Biochemist: What is the starting design, and how does it sit on its target? Here are the two sequences.

The target, bacterial small ribosomal subunit protein bS20: MANTKSAEKRMRQSERRRMMNRQARSQMRTEIKKFRSLVEEKKFDQARSMLPGVYGIIDRTVKKGVIHQNTAARYKSRLTLHLNQSAS

The starting nanobody: QVQLVESGGGLVQPGGSLRLSCAASGFTYSDDWEGWFRQDPGKEREFVAALNTKTGGRAYADSVKGRFTISRDNAKNTLYLQMNNPKPEDTAVYYCARDDIVFDPDDPDDYDYWGQGTQVTVSS

Co-folded model of the target and the binder:
């Protein structure tokens, strides 16, 4: 009872942070899936042109603290390998 | 081509048991989340359980903890949901889902690959 206002403040802050994290994750997820779609459609020039931008989004998501550095490294490696194996 | 195929649905009595299967093919990644979701007509999909294929980490909805068990057979690339002591409110179409870019394993929006669904009906 004594900390009801503090609990409400923490809940509002937690909800705002959850929404911001969801937006960052959704953006990163969308760009990765878009890249994979280009590779699956054999649009390799477009995929290769897109790759630096996708790396940038993944790196920014790490800097925001939304994903761990090891997770980002795994996603980047899979993107590059997928393109190189498909395009060869 | 990736594919998920559910099976094992049907009619079950309250307090009985049923095991759902989800056979996966065409997936090449080794660190994925696989999940079970369920849906009544006109409602949003509800999280049931999820499992990470590399770490073995598991998550369950509170409504099924202690009654349902998620597992997989790595050799068959098949995900299972063991449904013990089902209740009438567990009646739904059950879907399996899989994706390697999953931030919240209980969020259906994090999964792009879905099976066709299998009906489970719990009646007295």
């Amino acid at each position: 009872m004594a900390n009801t206002k503090s609990a409400e403040k923490r809940m509002r802050q937690s909800e705002r942070r959850r929404m911001m994290n969801r937006q960052a994750r959704s953006q990163m997820r969308t760009e990765i899936k878009k890249f994979r779609s280009l590779v699956e459609e054999k649009k390799f020039d477009q995929a290769r042109s897109m790759l630096p931008g996708v790396y940038g989004i993944i790196d920014r998501t790490v800097k925001k603290g939304v994903i761990h550095q090891n997770t980002a490294a795994r996603y980047k490696s899979r993107l590059t390998l997928h393109l190189n194996q498909s395009a060869s | 081509q990736v594919q998920l195929v559910e099976s094992g649905g049907g009619l079950v009595q309250p307090g009985g048991s049923l095991r759902l299967s989800c056979a996966a093919s065409g997936f090449t990644y080794s660190d994925d989340w696989e999940g079970w979701f369920r849906q009544d007509p006109g409602k949003e999909r509800e999280f049931v359980a999820a499992l990470n294929t590399k770490t073995g980490g598991r998550a369950y909805a509170d409504s099924v903890k202690g009654r349902f068990t998620i597992s997989r057979d790595n050799a068959k690339n098949t995900l299972y949901l063991q449904m013990n002591n089902p209740k009438p409110e567990d009646t739904a179409v059950y879907y399996c889902a899989r994706d390697d870019i999953v931030f919240d394993p209980d969020d259906p929006d994090d999964y792009d690959y879905w099976g066709q669904g299998t009906q489970v009906t719990v009646s007295s």

Structural biologist: It has no reliably predicted position on bS20. Nothing here has been assayed; all structures and effects on binding come from computation. Numbering runs sequentially along each chain, with no antibody scheme. Each design mutates the parent, meaning the best nanobody so far.

Biochemist: Is Tyr111Asp, in CDR3, predicted to impair binding?

Structural biologist: Yes, it is. It trades an aromatic ring for a negative charge, but neither version docks convincingly, so no contact explains the decline.

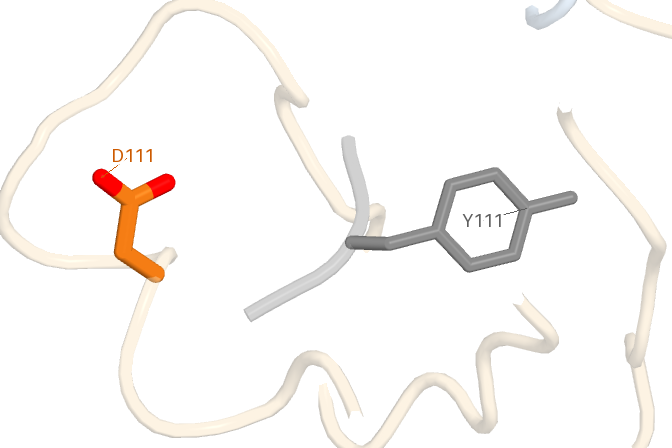
Tyr111Asp with the parent overlaid and no target residue near enough to draw; close-ups show old side chains in gray, new ones in orange and target residues in blue. The close-ups each come from a single predicted structure, whose polar contacts are dashed; the discussion ignores those that don't recur across predictions.

Biochemist: Is Val102Phe expected to bind better than the parent, worse, or the same?

Structural biologist: Worse. This puts a bulky ring in place of a small branched side chain in CDR3. Placement stays uncertain, so I can't blame a particular clash.

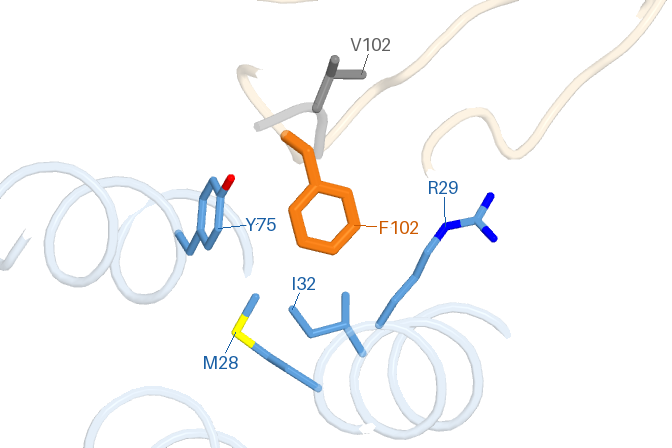
Val102Phe, parent overlaid, with target Met28, Arg29, Ile32 and Tyr75.

Biochemist: What's the computed verdict on Asp31Gly in CDR1: help, hindrance or neither?

Structural biologist: Neither, really. Removing this acidic side chain leaves the nanobody without a dependable pose, as before.

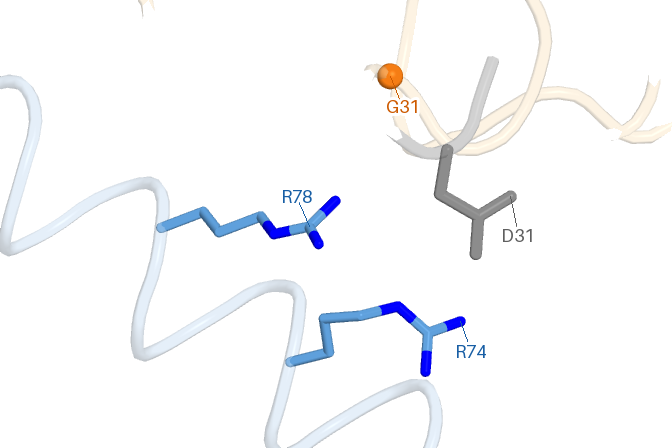
Asp31Gly with target Arg74 and Arg78.

Biochemist: Does Asp99Thr/Asp109Asn weaken predicted binding?

Structural biologist: Yes. CDR3 loses two negative charges, which may matter against a target so rich in arginine and lysine. With no trustworthy pose, that is only an inference.

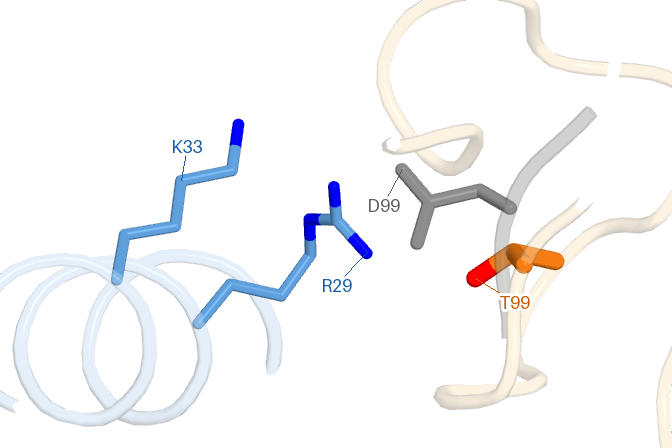
Asp99Thr with target Arg29 and Lys33.

Biochemist: How does Asp99Ile/Phe103Leu compare with the parent?

Structural biologist: It is predicted to bind worse. CDR3 exchanges an acid and an aromatic ring for aliphatic side chains. The docking remains unresolved, and I can't separate their effects.

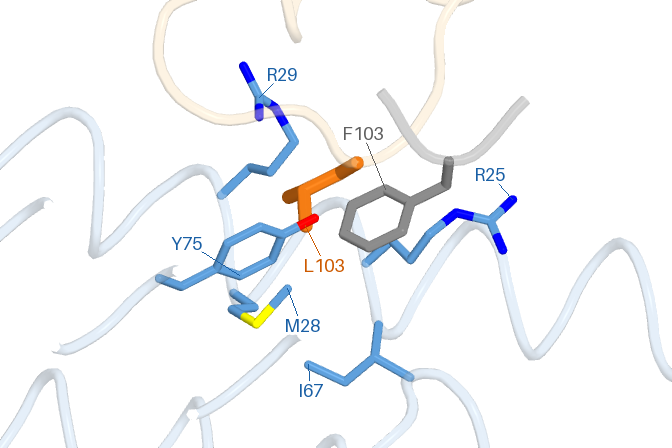
Phe103Leu with target Arg25, Met28, Arg29, Ile67 and Tyr75.

Biochemist: And your verdict on Tyr111Asp/Asp112Gln?

Structural biologist: A predicted hindrance, again without a clear pose. Tyr111Asp was unfavorable alone, and neutralizing its neighbor doesn't rescue it.

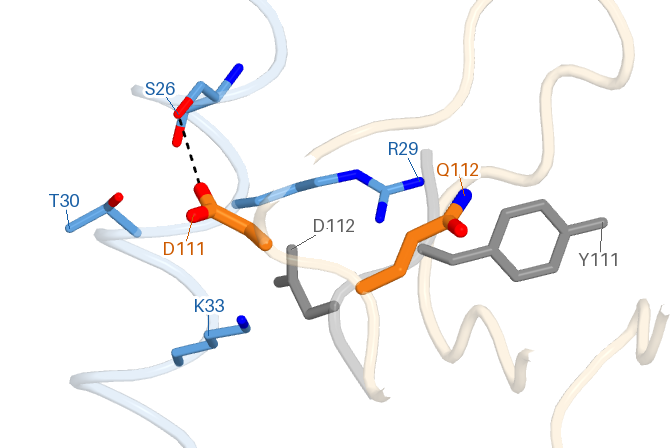
Tyr111Asp/Asp112Gln, parent overlaid, with target Ser26, Arg29, Thr30 and Lys33.

Biochemist: Would Asp99Tyr/Phe103Ala impair binding?

Structural biologist: Yes, in the prediction. CDR3 gains a ring at 99 and loses one at 103, with no credible interface to inspect. Every design replacing Asp99 so far has declined, though always alongside another mutation.

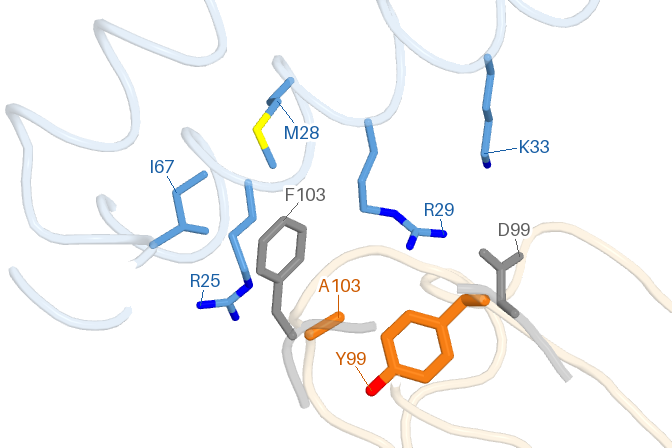
Asp99Tyr/Phe103Ala with target Arg25, Met28, Arg29, Lys33 and Ile67.

Biochemist: Is Asp109Ser better, worse or the same?

Structural biologist: About the same for predicted binding, and still not reliably placed. Apparently this parent can spare that particular CDR3 charge.

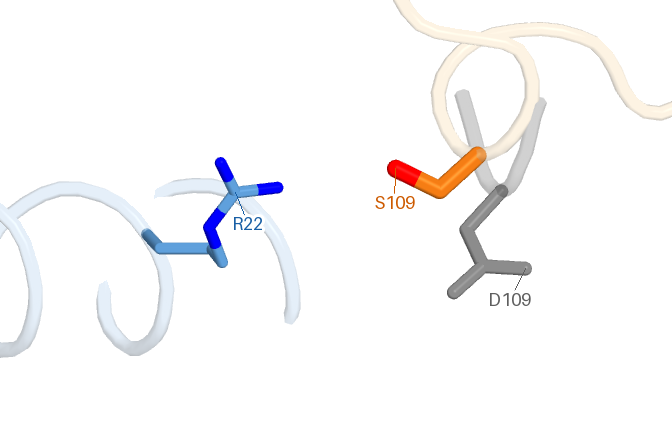
Asp109Ser with target Arg22.

Biochemist: Does Tyr29Arg/Asp110Ser help or hinder?

Structural biologist: It hinders modelled binding. Adding a positive charge to CDR1 and removing a negative one from CDR3 could both be unwelcome to a basic target, but there is no settled pose to confirm that. The starting design remains the parent.

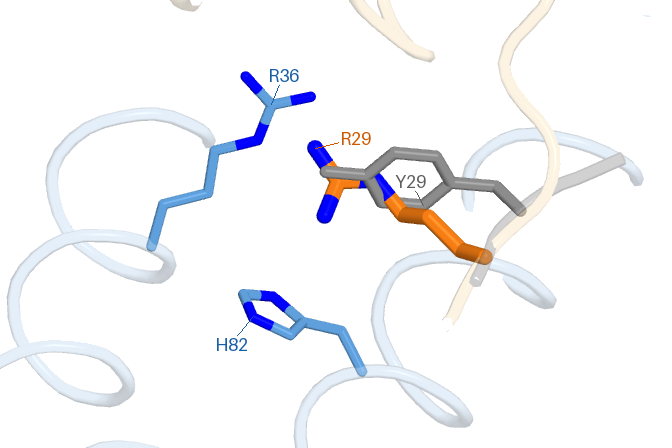
Tyr29Arg, parent overlaid, with target Arg36 and His82.

Biochemist: Does Ile101Met/Asp112Trp impair binding?

Structural biologist: No, it improves predicted binding, and a defined pose emerges with CDR3 against the target's helices. The nanobody's Met101 nestles against target Arg36, Tyr75 and Leu79, while its Trp112 lies across target Lys33, Arg36, Ser37 and Glu40.

Flexible methionine can adapt to an uneven surface, and tryptophan offers a broad face to the carbon-rich stems of lysine and arginine. Losing an acid near the target's Glu40 might also help. Neither mutation can take the credit alone, and both go into the new parent.

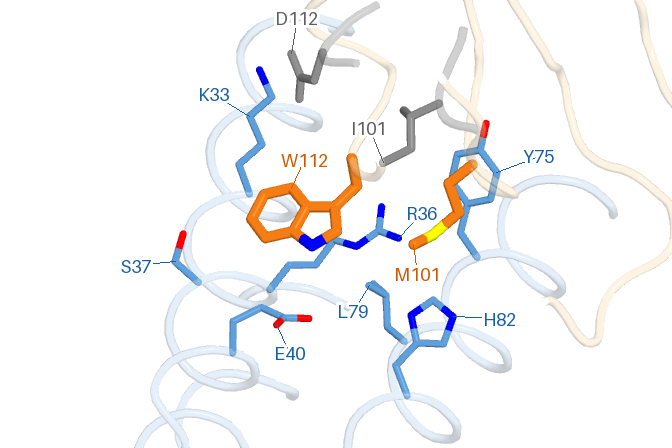
Ile101Met/Asp112Trp with target Lys33, Arg36, Ser37, Glu40, Tyr75, Leu79 and His82.

Biochemist: Is Asp99Glu better than this parent, worse, or the same?

Structural biologist: Worse, by prediction. The nanobody's Asp99 forms a salt bridge with target Arg36, and glutamate keeps it. However, the neighboring Asp100 loses its hydrogen bond to target His82, and Met101 no longer rests against Arg36. The extra methylene probably nudges the loop out of register, so length seems to matter as well as charge.

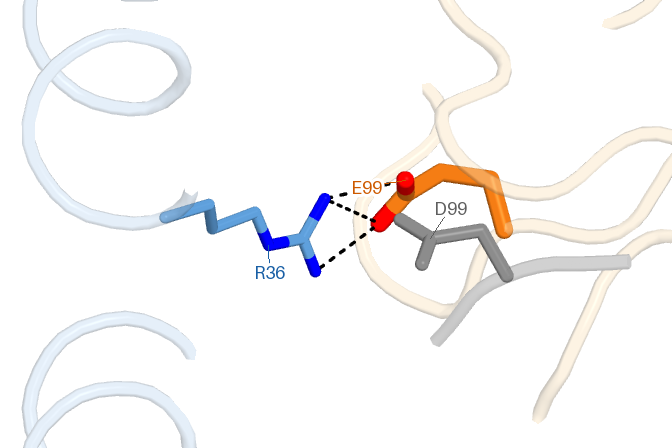
Asp99Glu with target Arg36.

Biochemist: What's the verdict on Asp100Leu?

Structural biologist: A hindrance to predicted binding. In the parent, this CDR3 aspartate forms salt bridges with target Arg36 and Arg78 and a hydrogen bond with His82. It also packs against Arg78 and hydrogen-bonds to it through the backbone. Leucine is roughly similar in shape but has no charge or polar side-chain atoms, and the pose becomes uncertain. The carboxylate appears to anchor the loop.

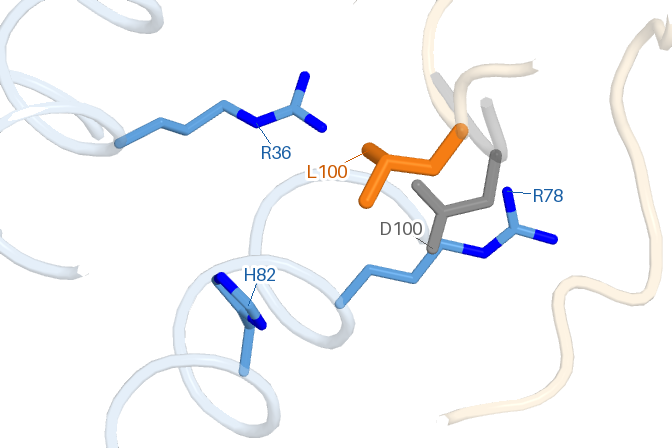
Asp100Leu with target Arg36, Arg78 and His82.

Biochemist: Is Tyr29Phe expected to impair binding?

Structural biologist: No, to improve it. In CDR1, the tyrosine leans on target Arg78, Leu81 and His82; phenylalanine keeps the first two. The contacts alone don't explain the gain. Perhaps a ring without a hydroxyl suits the nonpolar leucine and the arginine's stem better. Phe29 joins the parent.

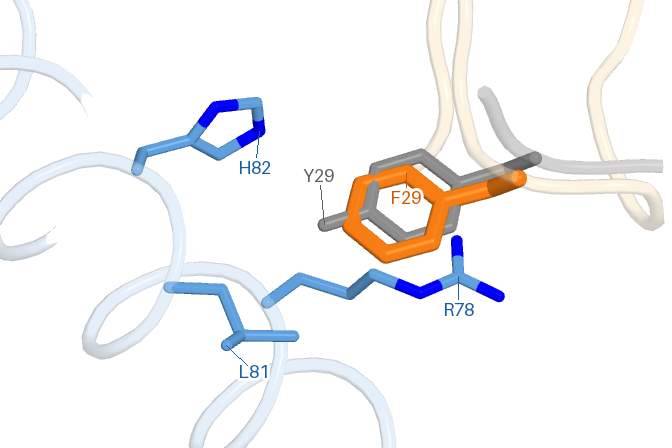
Tyr29Phe with target Arg78, Leu81 and His82.

Biochemist: Where does Asp99Gly stand against that parent?

Structural biologist: Its predicted binding is far worse. The salt bridge to target Arg36 goes, and the pose can no longer be trusted. Glycine may also loosen CDR3. Taken with the glutamate result, this suggests the position needs both aspartate's charge and its short reach.

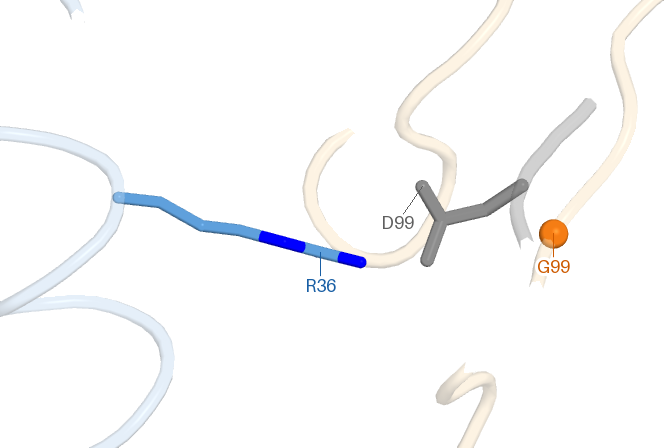
Asp99Gly with target Arg36.

Biochemist: Is Tyr113Gln a help, a hindrance or neither?

Structural biologist: A hindrance, as modelled. This tyrosine at the end of CDR3 only grazes target Arg36 and His82, and glutamine makes no lasting contact. The nanobody's Phe29 picks up packing against His82, yet that doesn't compensate. The tyrosine might support the loop's shape, though such faint contacts leave the cause unclear.

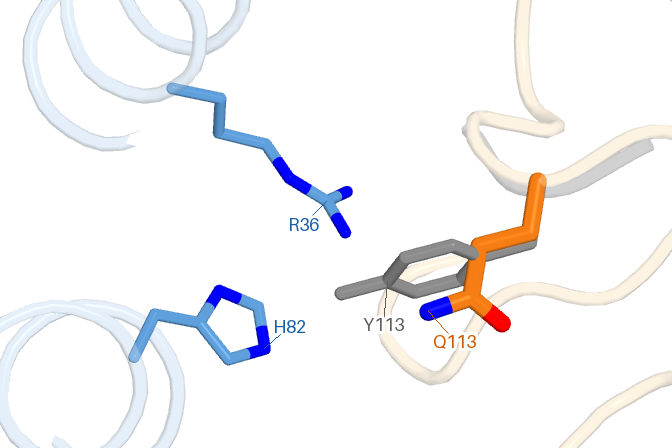
Tyr113Gln with target Arg36 and His82.

Biochemist: Does Phe103Tyr impair binding?

Structural biologist: No, predicted binding improves. The CDR3 ring still packs against target Arg25 and Ile67, and now also reaches Thr71 and hydrogen-bonds to the backbone of Val66, in a target loop. The added hydroxyl is the likely donor, gaining a polar partner without sacrificing the ring's packing. Tyr103 is kept.

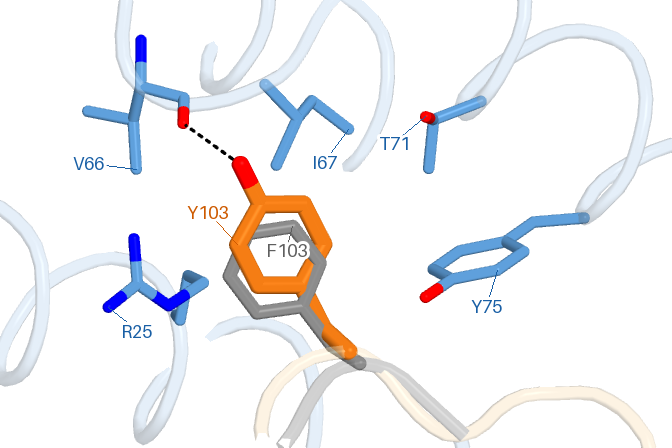
Phe103Tyr with target Arg25, Val66, Ile67, Thr71 and Tyr75.

Biochemist: Which design is best overall?

Structural biologist: The one carrying Tyr29Phe/Ile101Met/Phe103Tyr/Asp112Trp. It is predicted to bind far better than the start, although its interface is modelled with only moderate confidence.

Its sequence is: QVQLVESGGGLVQPGGSLRLSCAASGFTFSDDWEGWFRQDPGKEREFVAALNTKTGGRAYADSVKGRFTISRDNAKNTLYLQMNNPKPEDTAVYYCARDDMVYDPDDPDDYWYWGQGTQVTVSS

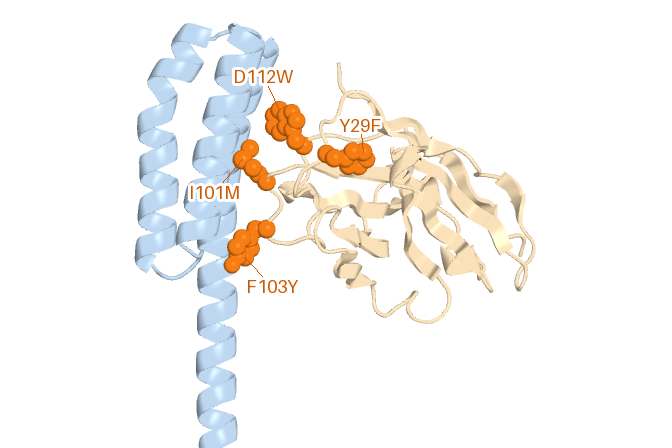
The final complex, with the target in pale blue, the nanobody in pale orange and side chains that differ from the start as orange spheres.

Biochemist: So what does bS20 want from a binder?

Structural biologist: The predictions favor a CDR3 that combines well-placed acids with large packing side chains. At the center, the nanobody's Asp99 pairs with target Arg36, and its Asp100 with Arg36, Arg78 and His82. Its Asp104 forms a salt bridge with target Arg25, and its Asp107 and Asp110 do so with Arg29, though none of those three was changed alone. Its Asp109 rests against target Arg29 and makes a backbone hydrogen bond to Lys33.

For packing, they favor methionine at nanobody position 101, against target Arg36, Tyr75, Arg78 and Leu79, together with tryptophan at 112, which covers target Lys33, Arg36 and Ser37 and hydrogen-bonds to Glu40 in the final model. Hydroxyls depend on their surroundings: tyrosine is preferred at 103, where the target's backbone offers a partner, and phenylalanine at 29, beside target Leu81.

The predictions argue against removing the charge at nanobody position 99 or 100, lengthening Asp99, or replacing Tyr113 with glutamine. Phenylalanine at 102 and aspartate at 111 also fared worse in the starting design, so even against this basic target, an extra acid is no guarantee of a gain.